# Reshaping a nanobody against a Rho-binding antiterminator

The starting design is a 124-residue nanobody with no reliably predicted position on its target, the Rho-binding antiterminator of Serratia proteamaculans. All structures here are computed, so every effect on binding is a prediction rather than a measurement.

Target sequence: MNRYQPINCDLHDFLEIACLYGYRLDVELVNGQRFQATALTIQTLANEGEFIYFDNQQVCRLDHLSAITPKERDALFGRIALTE

Starting design: QVQLQESGGGLVQTGGSLRLSCKASGRTDNIIFTAWSRQAPGKQREFVASIGRSSGSTYYSGSVKGRFTVSRDNAKETVYLQMNDLKPEDSAVYYCAAIQSKSDDHGITPEEYWGRGTQVTVSS

Numbering runs sequentially along each chain and follows no antibody scheme. Each mutant is made from, and compared with, the current lead, meaning the best binder so far.

## 1. E112V

This substitution replaces a CDR3 glutamate, which has no assignable contacts, with valine. Predicted affinity following E112V turns out lower. The mutant also lacks a dependable pose, so contacts cannot explain the loss.

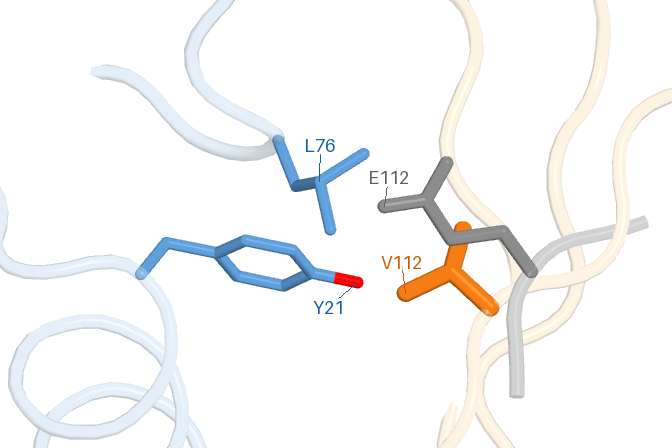
E112V near target Y21 and L76, with the old side chain gray, the new one orange and target residues blue. The close-ups each come from a single predicted structure, whose polar contacts are dashed; the text follows the consensus of the predictions, so the two can differ.

## 2. G52L

Leucine adds a side chain at G52 in CDR2, where no target partner is established. As a result of G52L, predicted affinity is lost. No clear binding mode emerges to show why.

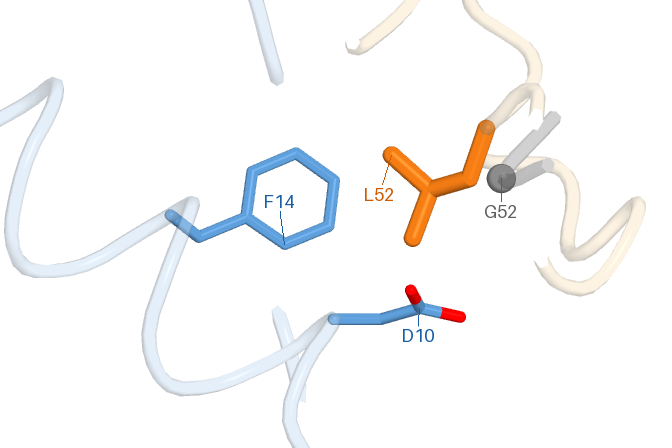
G52L near target D10 and F14.

## 3. S54D

Aspartate puts a negative charge on CDR2 position 54, whose contacts are likewise undefined. Computationally, the binder carrying S54D binds unfavorably compared with the current lead. Its placement remains uncertain.

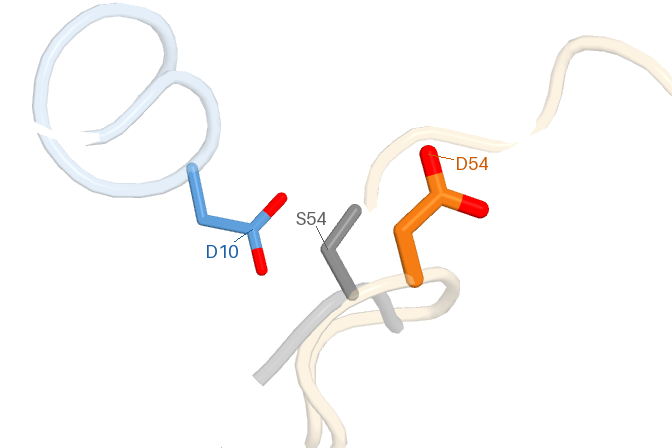
S54D beside target D10.

## 4. S55N and Y59D

In CDR2, a serine becomes an amide and a tyrosine becomes a small acid; neither original residue has known partners. Once both substitutions are made, the binder is expected to grip more loosely. It still has no settled pose, and the starting design remains the current lead.

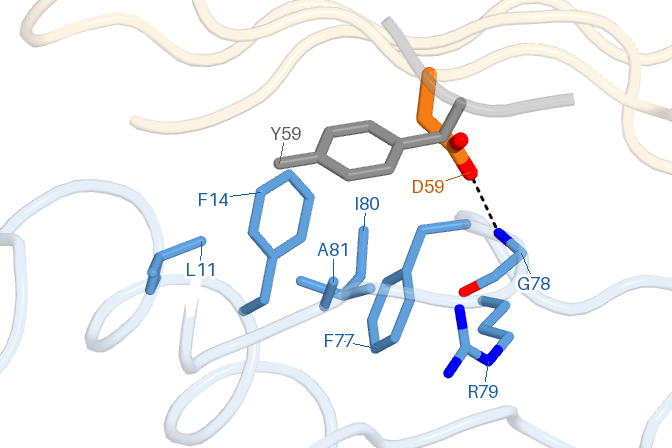
Y59D among target L11, F14, F77 and I80.

## 5. Y59M

The same tyrosine, still without defined contacts, becomes methionine. With Y59M, the binder is predicted to bind far more readily, and this mutant becomes the current lead.

A well-defined pose appears, with M59 resting against target F14, F77, G78, R79 and I80. A flexible, nonpolar side chain probably suits this largely hydrophobic patch better than tyrosine's hydroxyl-bearing ring or aspartate's charge.

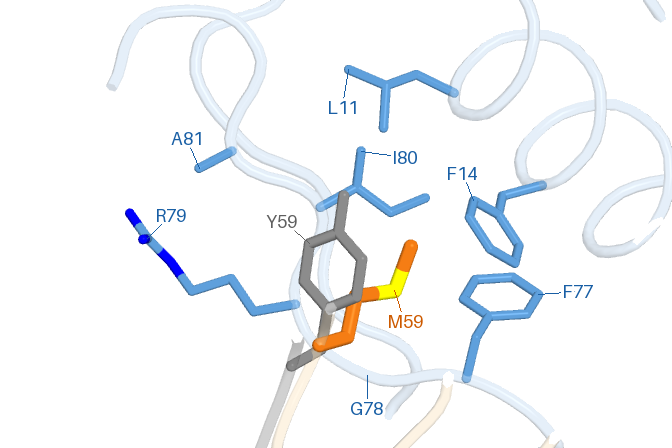
Y59M among target L11, F14, F77 and I80.

## 6. I51V, S57G and M59I

In CDR2, I51 grazes target F14, S57 makes a backbone hydrogen bond with target D10, and M59 covers the hydrophobic patch. Predicted affinity following I51V, S57G and M59I turns out much lower. The pose becomes uncertain. Glycine may loosen the loop, or branched isoleucine may fit poorly, but the effects cannot be separated.

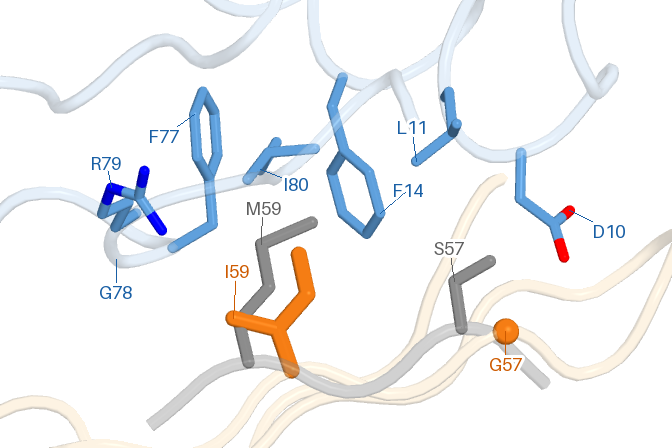
M59I and S57G near target D10, F14, F77 and I80.

## 7. M59W, I108K and P110M

Besides M59, this mutant alters CDR3 residues I108, which touches target D13, E16 and L20, and P110, which touches target I17, L20 and Y21. As a result of the substitutions, modelled affinity is lost.

The pose survives. W59 meets target D10, L11, F14 and I80 but misses F77 through R79; K108 finds no lasting partner; M110 lies against target E16 and L20. Binder S50 loses its packing, and S55 and G56 lose hydrogen bonds, perhaps because bulky tryptophan displaces CDR2.

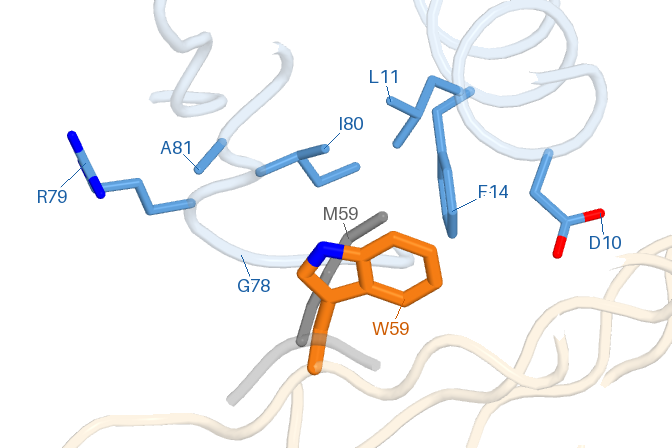
M59W among target D10, L11, F14 and I80.

## 8. R53E

This substitution reverses the charge of R53, a CDR2 residue with a backbone hydrogen bond to target D10. Computationally, the mutant binds very unfavorably compared with the current lead. It cannot be placed reliably, plausibly because glutamate is repelled by the acidic target surface around D10.

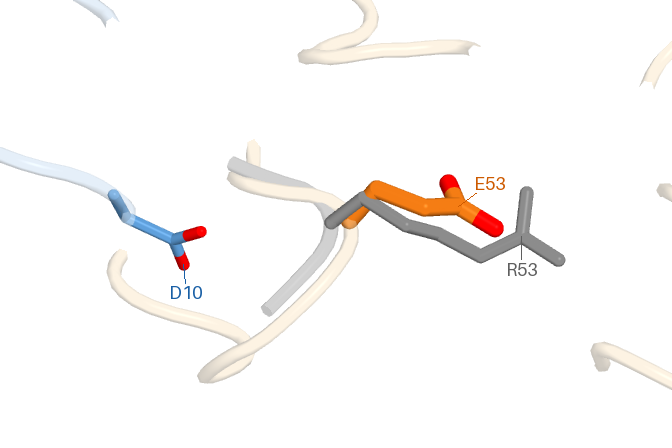
R53E beside target D10.

## 9. S54K and I108V

S54 hydrogen-bonds to target D10, while I108 lies along target D13, E16 and L20. Once S54K and I108V are made, the binder is expected to grip more tightly, and both are carried forward.

K54 keeps the backbone bond to target D10, touches C9 and forms a salt bridge with D13. Binder S57 gains a hydrogen bond to target N8, whereas V108 has no persistent contact. The salt bridge is the likeliest benefit, consistent with the poorer result for aspartate at 54, although S54K is not tested alone.

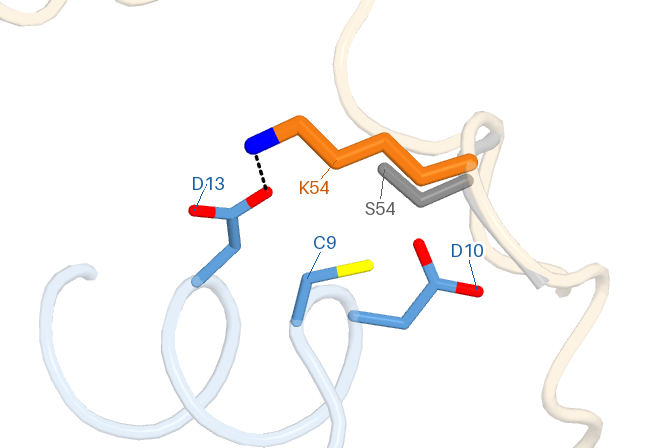
S54K beside target C9, D10 and D13.

## 10. K54Q, M59Y and G107W

These substitutions neutralize the lysine paired with target D13, return tyrosine to the hydrophobic patch, and enlarge G107, which just brushes target L20. Predicted affinity turns out far lower. No dependable pose remains. Losing both the salt bridge and the methionine could account for this, leaving the role of W107 unknown.

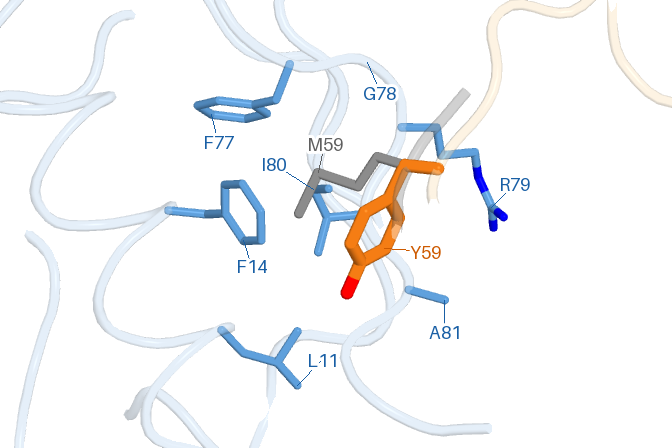
M59Y among target L11, F14, F77 and I80.

## 11. S57V, P110G and E112L

S57 hydrogen-bonds to target N8 and D10, and P110 rests on target I17, L20 and Y21. E112 hydrogen-bonds to target Y21 and also touches L76. As a result of the substitutions, much predicted affinity is lost.

The binding mode is no longer defined. Valine and leucine side chains cannot form hydrogen bonds, and glycine lacks proline's rigid ring, so each change could contribute.

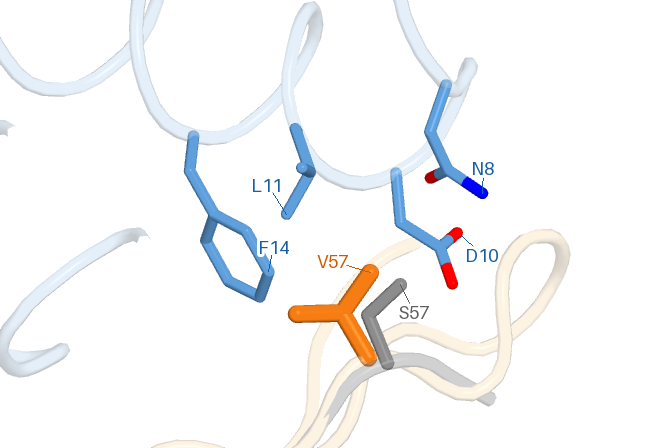
S57V overlaid on the earlier design's pose, near target N8, D10, L11 and F14.

## 12. S55P, S57D and E112L

Both serines hydrogen-bond to target N8 and D10, as E112 does to target Y21. Computationally, the binder carrying these substitutions binds much less favorably than the current lead. Its position is unresolved. Proline removes a backbone NH and aspartate brings negative charge toward target D10; either may compound the loss of glutamate's hydrogen bond.

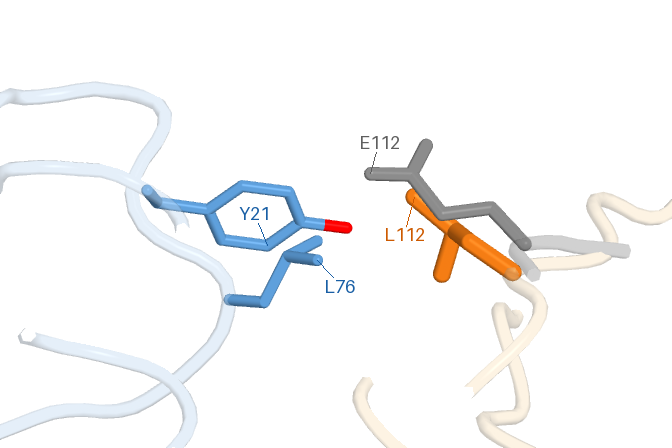
E112L overlaid on the earlier design's pose, near target Y21 and L76.

## 13. G56N, S57K and P110V

G56 and S57 make backbone hydrogen bonds with target D10, and P110 sits against the target helix. Once all three are replaced, the binder is expected to grip far more loosely. No clear pose is found. The CDR2 turn may need small residues here even when a larger one offers complementary charge, though P110V could also be responsible.

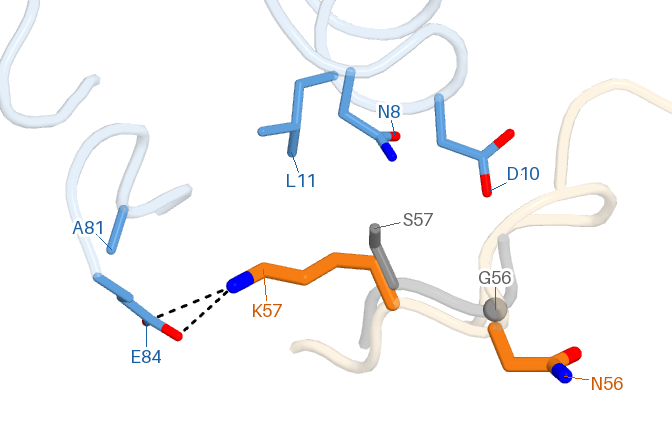
S57K and G56N near target N8, D10, L11, A81 and E84.

## 14. I32V, S50Y and E112T

I32 in CDR1 touches target I17, S50 touches target F77, and E112 meets target Y21 and L76. With these substitutions, the binder is predicted to bind much less readily. It has no trustworthy placement. Tyrosine may crowd the interface, while valine and threonine may be too short to reach the old partners.

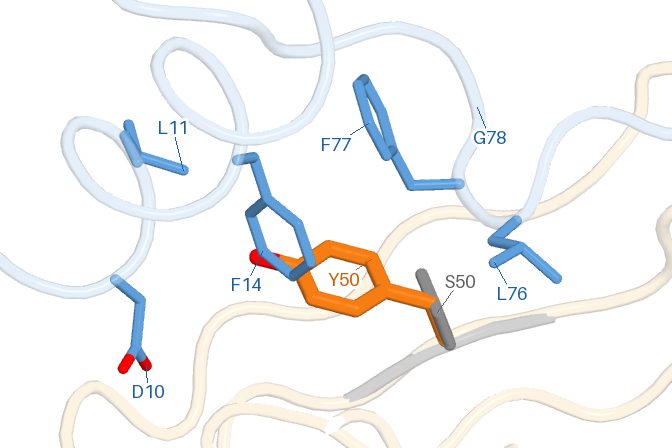
S50Y overlaid on the earlier design's pose, near target F14, L76 and F77.

## 15. S101L, G107R and V108A

In CDR3, S101 and V108 have no consistent partners, and G107 only skims target L20. Predicted affinity following these substitutions turns out higher, and all three enter the current lead.

L101 lies against target E16, A108 grazes target L20, and R107 makes no stable contact. Binder I99 gains contact with target I17 as P110 loses it. Better packing along the helix may explain the gain, perhaps helped by arginine's general attraction to an acidic target, but no substitution is isolated.

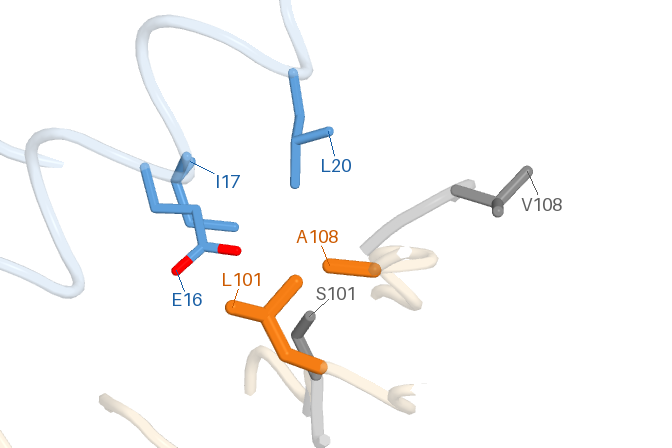
S101L and V108A near target E16, I17 and L20.

## 16. F33I

Isoleucine replaces a CDR1 phenylalanine nestled against target F14, I17 and L76. As a result of F33I, predicted affinity is lost.

I33 retains target F14 and I17 but no longer reaches L76. New packing by binder K54, I99 and L101, on target D13, Y21 and L20 respectively, does not compensate. The broad aromatic ring probably fills this site better.

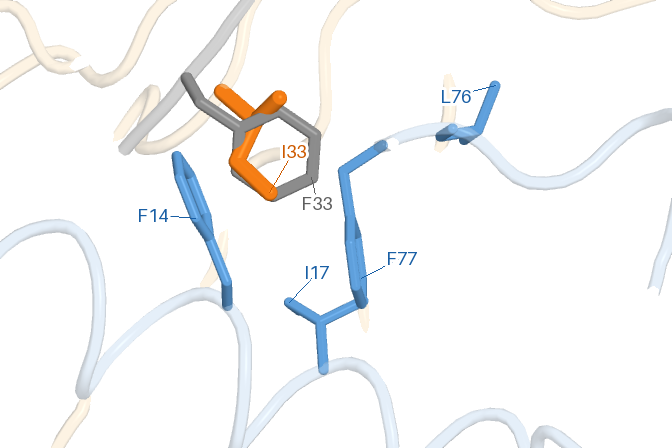
F33I among target F14, I17, L76 and F77.

## 17. F33L, D105G and A108V

F33 spans target F14, I17 and L76; in CDR3, D105 has no regular partner and A108 lightly touches target L20. Computationally, this mutant binds far less favorably than the current lead.

L33 keeps phenylalanine's partners and adds target F77, while G105 and V108 engage no more than their predecessors. Binder K54 and I99 gain packing, but M59 loses target R79 and L101 loses target E16. These modest shifts do not explain so large a drop.

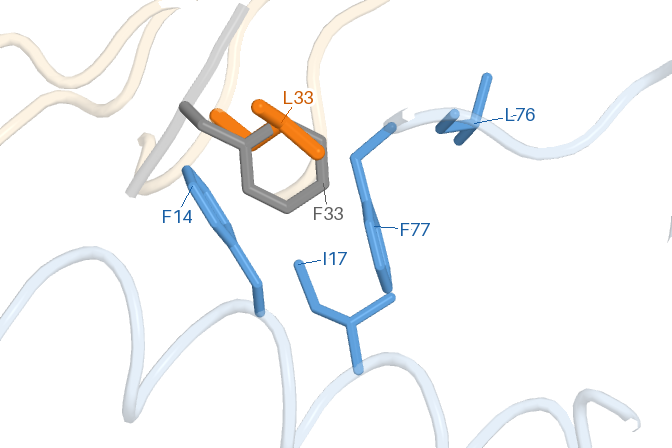
F33L among target F14, I17, L76 and F77.

## The final design and what the target favors

Mutant 15 is the best overall and is predicted to bind far better than the start. It carries S54K, Y59M, S101L, G107R and I108A, the last reached by way of valine.

Final design: QVQLQESGGGLVQTGGSLRLSCKASGRTDNIIFTAWSRQAPGKQREFVASIGRKSGSTMYSGSVKGRFTVSRDNAKETVYLQMNDLKPEDSAVYYCAAIQLKSDDHRATPEEYWGRGTQVTVSS

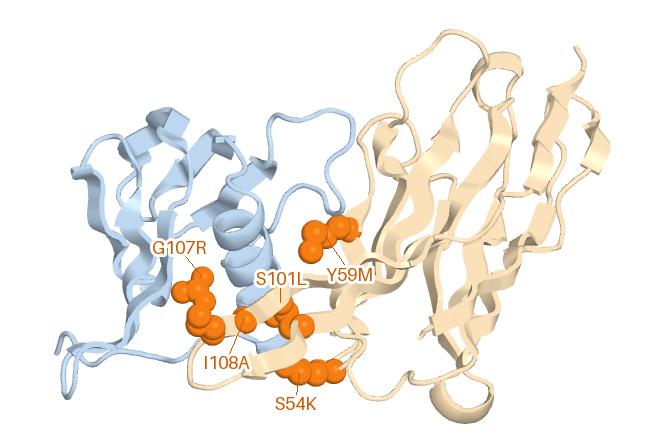
The whole final complex, with the target pale blue, the binder pale orange and side chains that differ from the start as orange spheres.

In CDR2, the predictions favor flexible, nonpolar methionine at 59, against target F14 and F77 through I80. They also favor lysine at 54, paired with target D13, followed by small S55, G56 and S57, which form a hydrogen-bond network around target N8 and D10.

Along the target helix and neighboring L76, the favored binder residues are mostly hydrophobic: I32, aromatic F33, I99, L101 and P110, with E112 supplying a hydrogen bond to target Y21. The framework, never varied here, adds modelled salt bridges from R45 and E46 to target D74 and R73 respectively, while binder F47 and W114 cover target L76.

Single substitutions argue against acids at binder positions 53 and 54, leucine at 52, isoleucine at 33 and valine at 112. Less directly, the combined mutants suggest avoiding bulk at 50 and 59 and leaving P110 and the small residues at 55 through 57 intact.